Interviewer: The target is a GFA family protein from Pseudoroseicyclus tamaricis: MGEAPALEGRCICGGAGWWLAERPQDATTCNCTFCRRFGVMMAYAEDGPGGTITGETRLYLWGPRAIALHLCPTCGSYLGWTEVARGGPRRFAANLRLALDPDSVADIPVQPFEGLVSFEDLPKRGQCLADLWA

The starting design is an antibody Fv, numbered sequentially along each chain: VH: EVQLVESGGGLVQPGGSLRLSCAASGFTLSEYTIHWVRQAPGKGLEWVASIFLGMSYRSYADSVKGRFTISADTSKNTAYLQMNSLRAEDTAVYYCARLYEDEDYGESKGAFEYWGQGTLVTVSS VL: DIQMTQSPSSLSASVGDRVTITCRASQSVEYGEVAWYQQKPGKAPKLLIYSDDKLQSGVPSRFSGSRSGTDFTLTISSLQPEDFATYYCQQEGDDVTYTFGQGTKVELK

Predicted complex (target, then binder):
């Protein structure tokens, strides 16, 4: 019996989810085309040791096919992404909007990321995830 | 209608820096993967770097990691290659190219459909 | 890393000849489709074949591609004067890298 994960997420229908071994210090928002269109709030980990996407998902491979976007085939929820294999450790991203208990992530600070020009963190604006839900 | 125009090549000493530009027209740069591919004089083609602003993605060939940075300016529809710590073996014609994207659920066709005319970088003492 | 070994390095042929150029990938990978390019001196490469065997728009039907395992072939069924050029294969690997063969120069005999 393994340790309970620090966080779990679940899609609307319950058929897919994710887990994270550690509570993230920040939630990333980004202005790239995908992130703008989906309004994502992401946490990153090493796929496997740090967590992973669970259940059946439909993969969507856009652009250079560097990452696979995971969508629930039933309800359409966006779970996060996994890196396509590269040899060595692979990353995944969890969409924190899907946290099973929203109070468990509500006070995580938002870390804005500039994903079009500088590819670097922007100054934090003093917001947490709950400030962006409503 | 799709066009890619490279500029910024020239003669530079080893250890120097140069920035190449790839001006795109006929498509929105933030929705496609842009690559730099180089060709040393009399030699074959070598992929150098990729940028995909659709997902904030960048990647580099091992031969240039840590020395080159690919970037883009969406307001100018232009991609860039910042080349630092240049070496004689970086001498090449540098092409920018656009990935051929399969419209079948966004999968790439793994091929470079559009190419610019190239810009020459010469690294010599 | 995937390596593409292209053969022959050069060949001499006459107009009307059937020409065959081969690439071999060092390993089989998911998403390991091959593209073929034509390059004339002083010009950028031009895409001929993508996804192993699909003809790019505007490319004459005398060009064809095929795959057998990790072996990939470009065939020109009847060589024309404008076909004297250097040809490259290229593969997209599952590690999101792009590898070219070293090229095959097709020269007039």
């Amino acid at each position: 019996m393994g340790e309970a994960p620090a966080l779990e997420g679940r899609c609307i229908c319950g058929g897919a989810g994710w887990w994270l071994a550690e509570r993230p210090q920040d939630a990333t928002t980004c202005n790239c085309t995908f992130c703008r269109r989906f309004g994502v709030m992401m946490a990153y980990a090493e796929d496997g040791p740090g967590g992973t996407i669970t259940g059946e998902t439909r993969l969507y491979l856009w652009g250079p096919r560097a990452i696979a976007l995971h969508l629930c085939p039933t309800c359409g929820s966006y779970l996060g992404w996994t890196e396509v294999a590269r040899g060595g450790p692979r990353r995944f991203a969890a969409n924190l909007r899907l946290a099973l208990d929203p109070d468990s992530v509500a006070d995580i600070p938002v870390q804005p990321f500039e994903g079009l020009v500088s590819f670097e963190d922007l100054p934090k604006r003093g917001q947490c995830l709950a400030d962006l839900w409503a | 209608e799709v066009q890619l125009v490279e500029s910024g090549g020239g003669l530079v000493q080893p250890g120097g820096s140069l920035r190449l530009s790839c001006a795109a027209s006929g498509f929105t740069l933030s929705e496609y993967t842009i690559h730099w591919v180089r060709q040393a004089p009399g030699k074959g083609l070598e992929w150098v770097a990729s940028i995909f602003l659709g997902m904030s993605y960048r990647s580099y060939a091992d031969s240039v990691k840590g020395r080159f940075t690919i970037s883009a300016d969406t307001s100018k529809n232009t991609a860039y290659l910042q080349m630092n710590s240049l070496r004689a073996e970086d001498t090449a014609v540098y092409y920018c190219a656009r990935l051929y994207e399969d419209e079948d659920y966004g999968e790439s066709k793994g091929a470079f459909e559009y190419w610019g005319q190239g810009t020459l970088v010469t690294v010599s003492s | 890393d995937i390596q593409m070994t292209q053969s022959p390095s050069s060949l001499s042929a006459s107009v009307g000849d059937r020409v065959t150029i081969t690439c071999r990938a060092s390993q089989s990978v998911e998403y390991g489709e091959v593209a073929w390019y034509q390059q004339k001196p002083g010009k950028a490469p031009k895409l001929l074949i993508y996804s192993d065997d699909k003809l790019q728009s505007g490319v004459p039907s005398r060009f064809s591609g095929s795959r057998s395992g990790t072996d990939f072939t470009l065939t020109i069924s009847s060589l024309q004067p404008e076909d004297f050029a250097t040809y490259y294969c290229q593969q997209e690997g599952d590690d999101v890298t792009y590898t070219f063969g070293q090229g095959t120069k097709v020269e007039l005999k």

How does it sit?

Designer: Every structure and binding outcome here is computed by a prediction model, not measured. Heavy-chain CDR-H2 supplies much of the interface: its Phe52 lies against target Trp62, Gly63 and Pro64, its Gly54 hydrogen-bonds backbone to backbone with target Phe34, and several neighbours gather around target Phe119. Salt bridges join heavy-chain Glu31 to target Arg37, and light-chain Glu33 and Glu92 to target Arg65.

Interviewer: What happens in round one, with heavy-chain F52Y+E107D?

Designer: Predicted affinity decreases sharply, and the antibody has no reliable placement. The added hydroxyl may fit poorly against target Trp62, Gly63 and Pro64. Heavy-chain Glu107 only grazes target Leu61 beforehand, though shortening it could also matter.

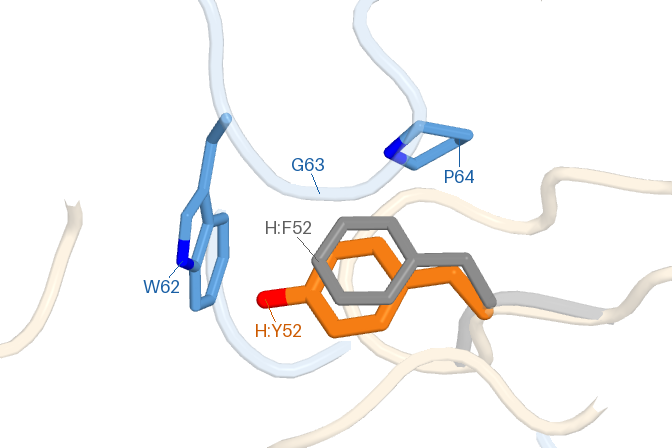
Heavy-chain F52Y overlaid on the earlier pose, with the old side chain gray, the new one orange, and target Trp62, Gly63 and Pro64 blue. These views use one predicted model apiece and draw its polar contacts as dashes; a bond that most other predictions lack is treated as absent in the text.

Interviewer: And round two, heavy-chain F52G+S56G+S108D?

Designer: Again a large decrease in predicted affinity, with no dependable pose. The glycines remove the Phe52 ring and the Ser56 hydroxyl that bonds to target Gly115, and may loosen the loop. Their effects cannot be separated from that of the aspartate near target Arg65.

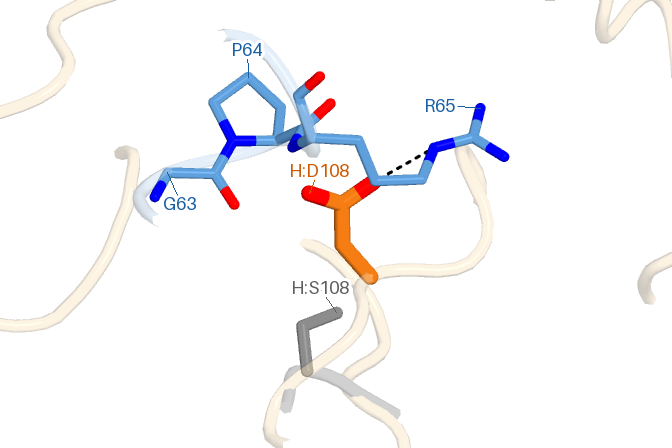
Heavy-chain S108D with target Gly63, Pro64 and Arg65.

Interviewer: Round three brings heavy-chain S56A+K109Y.

Designer: Predicted affinity increases, making this the running best. Alanine gives up the hydrogen bond to target Gly115 but stays against it and Phe119, and adds Cys32. Heavy-chain Gly54 gains a backbone bond to target Thr33, so a small nonpolar neighbour may help the loop settle. The new tyrosine brushes target Arg65 and removes a positive charge nearby, which could also contribute.

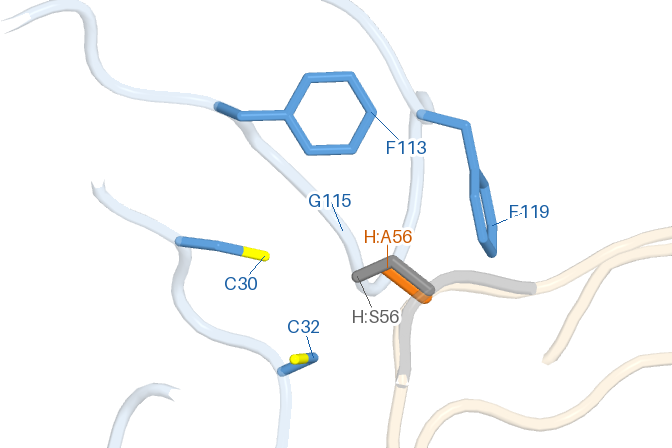
Heavy-chain S56A with target Cys32, Gly115 and Phe119.

Interviewer: What about round four, heavy-chain L29F+S108Q with light-chain E92I?

Designer: Predicted affinity decreases steeply, and no trustworthy pose emerges. Isoleucine cannot keep the glutamate's salt bridge to target Arg65, a plausible cause. Heavy-chain Ser108, which bonds to target Gly63, is also replaced, while heavy-chain Leu29 has no lasting contact to lose.

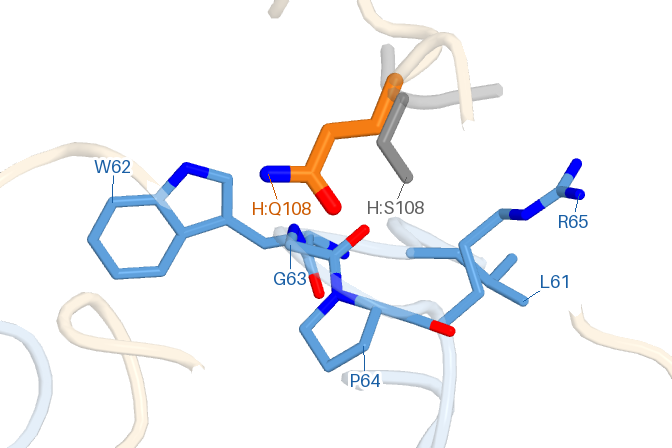
Heavy-chain S108Q overlaid on the earlier pose, beside target Leu61 through Arg65.

Interviewer: Round five combines heavy-chain T33V+S108Q with light-chain V96G.

Designer: Predicted affinity increases, and all three carry forward. The new valine rests more fully on target Gly63, although the glutamine loses serine's bond there and the glycine gives up most contact with target Pro64 and Ala66. Light-chain Glu92 and Asp94 gain hydrogen bonds to the backbones of target Arg65 and Ala85, respectively, perhaps because their loop can sit closer. With S108Q tolerated here, E92I looks more suspect in round four.

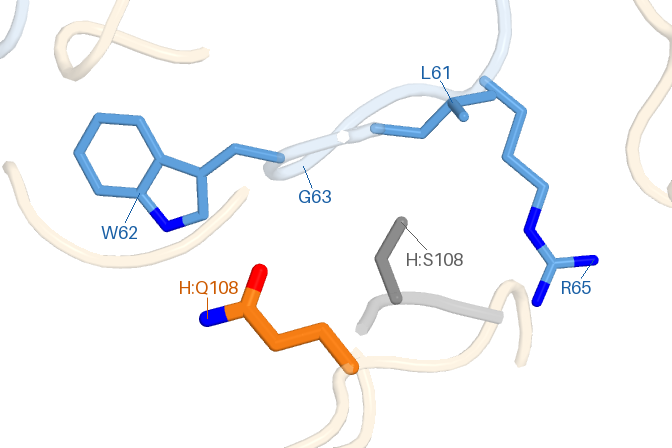
Heavy-chain S108Q with target Leu61, Trp62, Gly63 and Arg65.

Interviewer: How does round six go, with heavy-chain V33L+F52I and light-chain G96K?

Designer: There is a large decrease in predicted affinity, and the placement becomes uncertain. Branched isoleucine probably cannot match the flat ring against target Trp62 through Pro64. Leucine and lysine also add bulk near target Gly63 and Ala66.

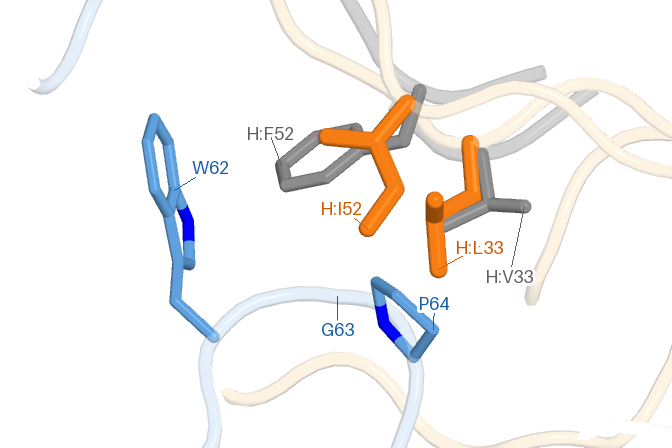
Heavy-chain V33L+F52I overlaid on the earlier pose, with target Trp62, Gly63 and Pro64.

Interviewer: Round seven is heavy-chain L53F+G54N with light-chain Y31F.

Designer: Predicted affinity decreases greatly, leaving no reliable pose. The glycine's backbone bonds to target Thr33 and Phe34 may leave little room for a side chain. The other mutations could disturb leucine's fit against target Leu116 and Phe119, or tyrosine's against target Leu61, Arg65 and Val84.

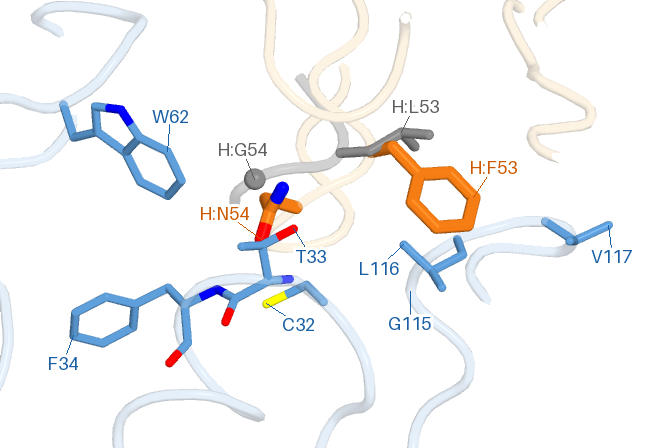
Heavy-chain L53F+G54N overlaid on the earlier pose, with target Thr33, Phe34 and Leu116.

Interviewer: And heavy-chain L29F+L99D+D104E, in round eight?

Designer: An increase in predicted affinity makes this the running best. None of the new side chains contacts the target steadily, and L99D loses a contact with target Gly63. Elsewhere, heavy-chain Val33 and light-chain Glu92 reach target Pro64, and heavy-chain Met55 meets target Phe34. The effect may be indirect; the contacts do not reveal which mutation helps.

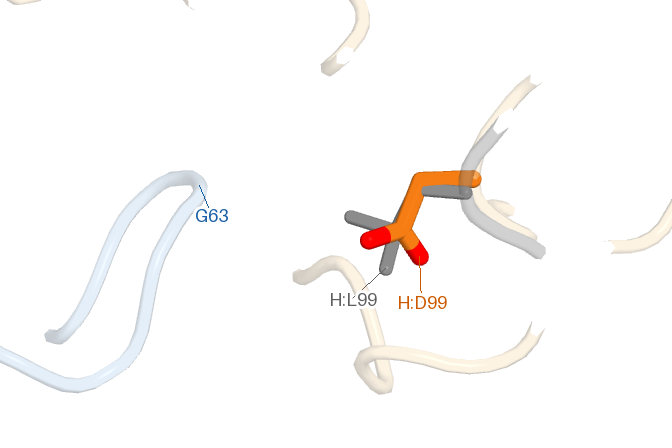
Heavy-chain L99D with target Gly63.

Interviewer: What does round nine give, with heavy-chain I51V+F52G and light-chain D94E?

Designer: A steep decrease in predicted affinity, without a credible pose. Losing the ring against target Trp62 through Pro64 is again a likely cause. However, valine also shortens a side chain touching target Phe119, and glutamate lengthens one beside target Val84 and Ala85.

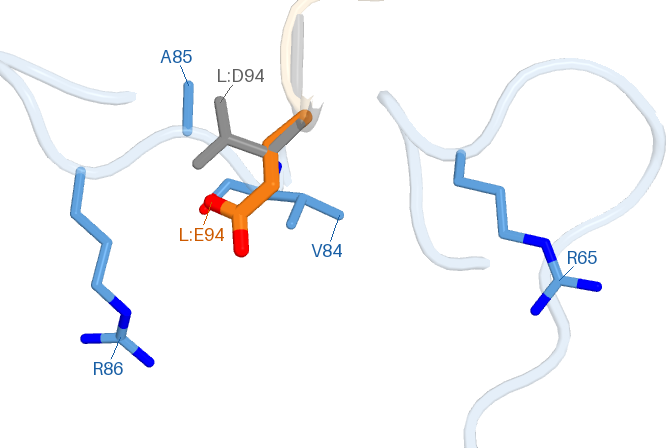
Light-chain D94E overlaid on the earlier pose, with target Val84, Ala85 and Arg86.

Interviewer: Round ten pairs heavy-chain Q108S with light-chain E92I.

Designer: Predicted affinity decreases sharply. Isoleucine loses glutamate's contacts with target Pro64 and Arg65, including the hydrogen bond, and light-chain Tyr31 loses its hold on target Leu61 and Arg65. Serine touches that arginine but lacks glutamine's backbone bond to it. Together with round four, this suggests that isoleucine suits the charged site poorly.

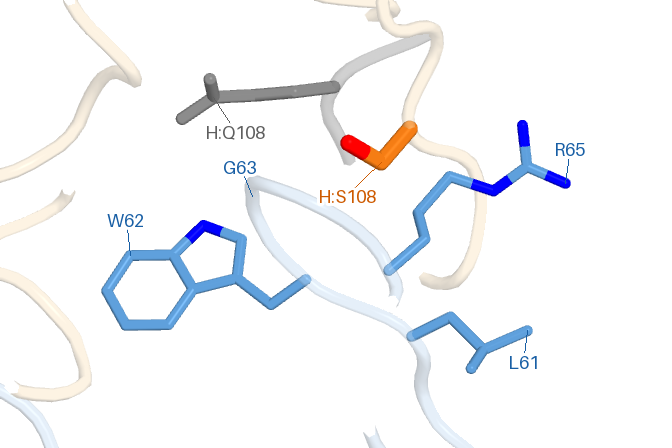
Heavy-chain Q108S with target Leu61, Trp62, Gly63 and Arg65.

Interviewer: What of light-chain Y31Q+G96S, round eleven?

Designer: The decrease in predicted affinity is large. Glutamine only skims target Leu61, Arg65 and Val84, where the broad ring probably fits better, and serine adds little. Light-chain Glu30 loses its salt bridge to target Arg86, and light-chain Glu92 its bond to target Arg65. A salt bridge gained between that arginine and light-chain Glu33 apparently cannot compensate.

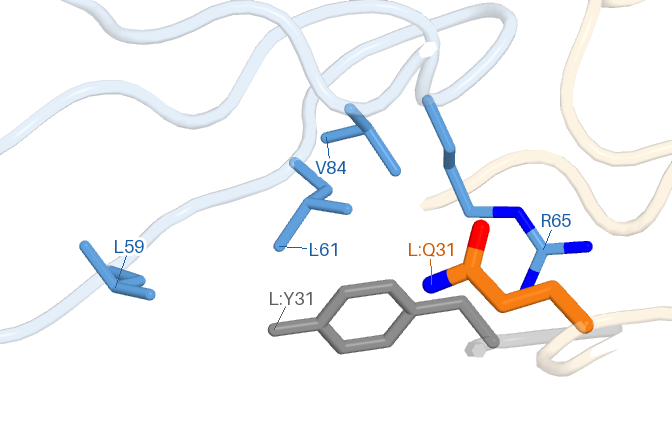
Light-chain Y31Q with target Leu61, Arg65 and Val84.

Interviewer: Round twelve is heavy-chain L53G+Y109S.

Designer: Predicted affinity decreases greatly, and the pose is unresolved. Glycine removes the hydrophobic side chain lying on target Leu116 and Phe119. That seems costlier than losing tyrosine's faint touch on target Arg65, though neither mutation is isolated.

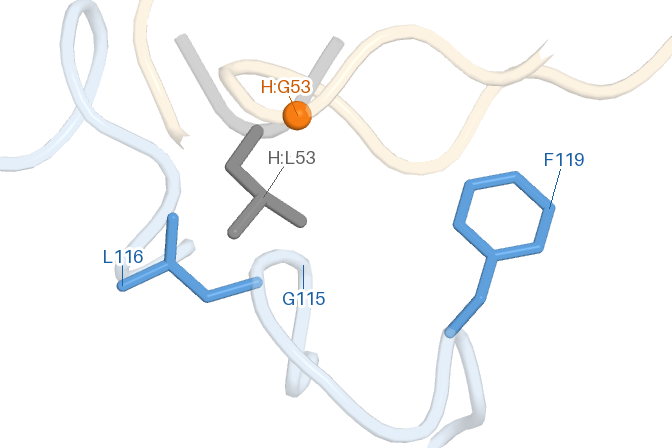
Heavy-chain L53G with target Gly115, Leu116 and Phe119.

Interviewer: How does heavy-chain R58T+G106F fare in round thirteen?

Designer: It brings a large decrease in predicted affinity that local contacts hardly explain. Threonine still meets target Phe119, and phenylalanine, like glycine, only grazes target Trp62. The light chain loses contacts with target Pro64, Val84 and Arg86, suggesting a wider shift.

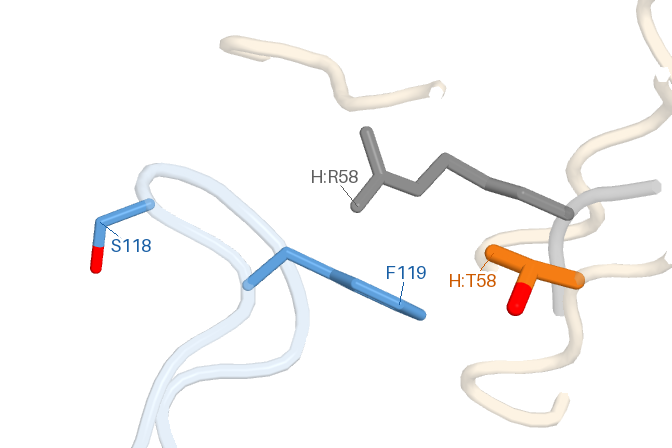
Heavy-chain R58T with target Ser118 and Phe119.

Interviewer: And round fourteen, heavy-chain F52L+Y57F+Y105K?

Designer: Predicted affinity decreases steeply, with no dependable placement. Leucine stays hydrophobic but may lack the shape that target Trp62 through Pro64 favors. The tyrosines could matter too: heavy-chain Tyr57 lies against target Pro64, Ala66 and Ile67, and heavy-chain Tyr105 bonds through its backbone to target Tyr60.

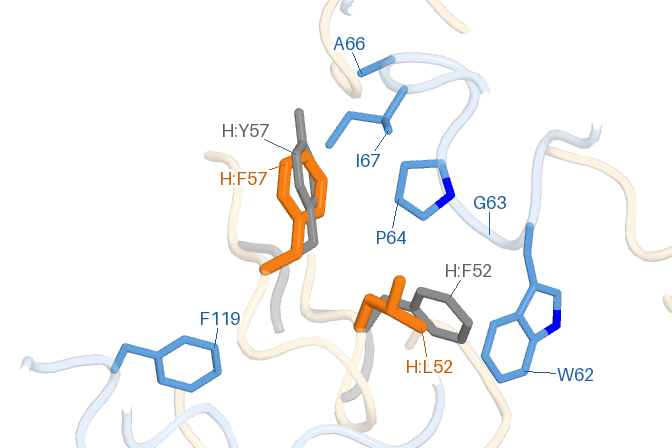
Heavy-chain F52L+Y57F overlaid on the earlier pose, with target Trp62, Pro64, Ala66 and Ile67.

Interviewer: Round fifteen has heavy-chain Q108S and light-chain E92A+D94Y.

Designer: Predicted affinity decreases, though less than in round ten. Alanine scarcely reaches target Arg65, and the salt bridge from light-chain Glu30 to target Arg86 disappears. Serine adds bonds to the backbones of target Leu61 and Gly63, while tyrosine lies on target Ala85 and Arg86, which may soften the loss.

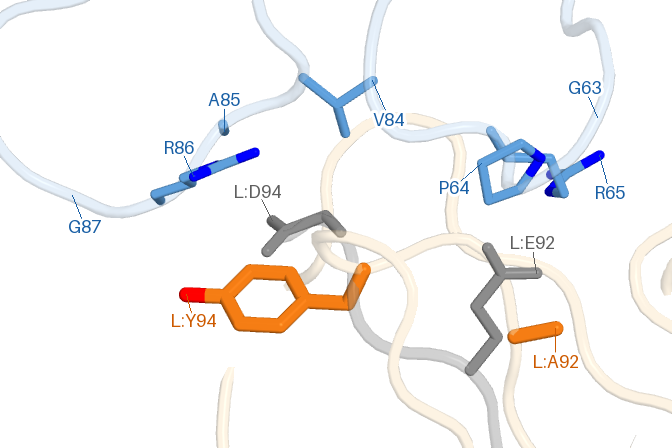
Light-chain E92A+D94Y with target Pro64, Arg65, Ala85 and Arg86.

Interviewer: What happens with heavy-chain I51F+G54I in round sixteen?

Designer: Predicted affinity decreases sharply, and no reliable pose remains. As in round seven, a side chain replacing glycine may obstruct the backbone's approach to target Thr33 and Phe34. Phenylalanine could also crowd target Phe119.

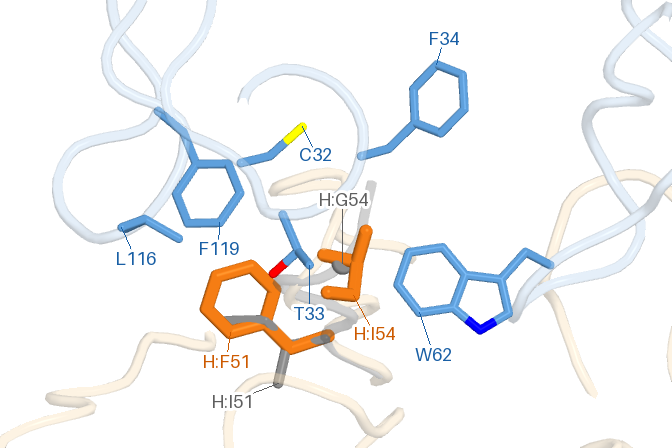
Heavy-chain I51F+G54I overlaid on the earlier pose, with target Thr33, Phe34 and Phe119.

Interviewer: Which design is best overall?

Designer: The one from round eight, carrying heavy-chain L29F+T33V+S56A+L99D+D104E+S108Q+K109Y and light-chain V96G. Its predicted affinity shows a large increase over the start, with moderate confidence in the interface. Its sequence is: VH: EVQLVESGGGLVQPGGSLRLSCAASGFTFSEYVIHWVRQAPGKGLEWVASIFLGMAYRSYADSVKGRFTISADTSKNTAYLQMNSLRAEDTAVYYCARDYEDEEYGEQYGAFEYWGQGTLVTVSS VL: DIQMTQSPSSLSASVGDRVTITCRASQSVEYGEVAWYQQKPGKAPKLLIYSDDKLQSGVPSRFSGSRSGTDFTLTISSLQPEDFATYYCQQEGDDGTYTFGQGTKVELK

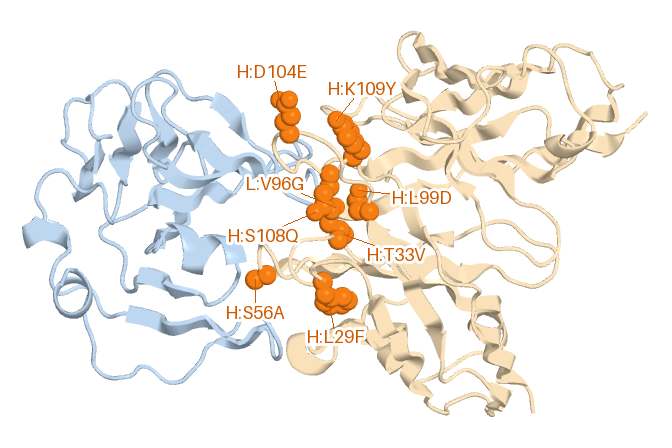
The whole final complex, with the target pale blue, the binder pale orange, and side chains that differ from the start as orange spheres.

Interviewer: What does this target want from a binder?

Designer: The mutations come in groups, so individual preferences are inferences. In the heavy chain, the predictions favor phenylalanine at 52 against target Trp62 through Pro64, leucine at 53 against target Leu116 and Phe119, and glycine at 54 for backbone bonding to target Thr33 and Phe34. Small nonpolar residues appear to suit heavy-chain positions 33 and 56.

In the light chain, they favor tyrosine at 31 and glutamate at 92 around target Arg65, with Glu30 paired to target Arg86. They argue against replacing heavy-chain Phe52 or Leu53, adding a side chain at heavy-chain 54, or making light-chain 92 nonpolar.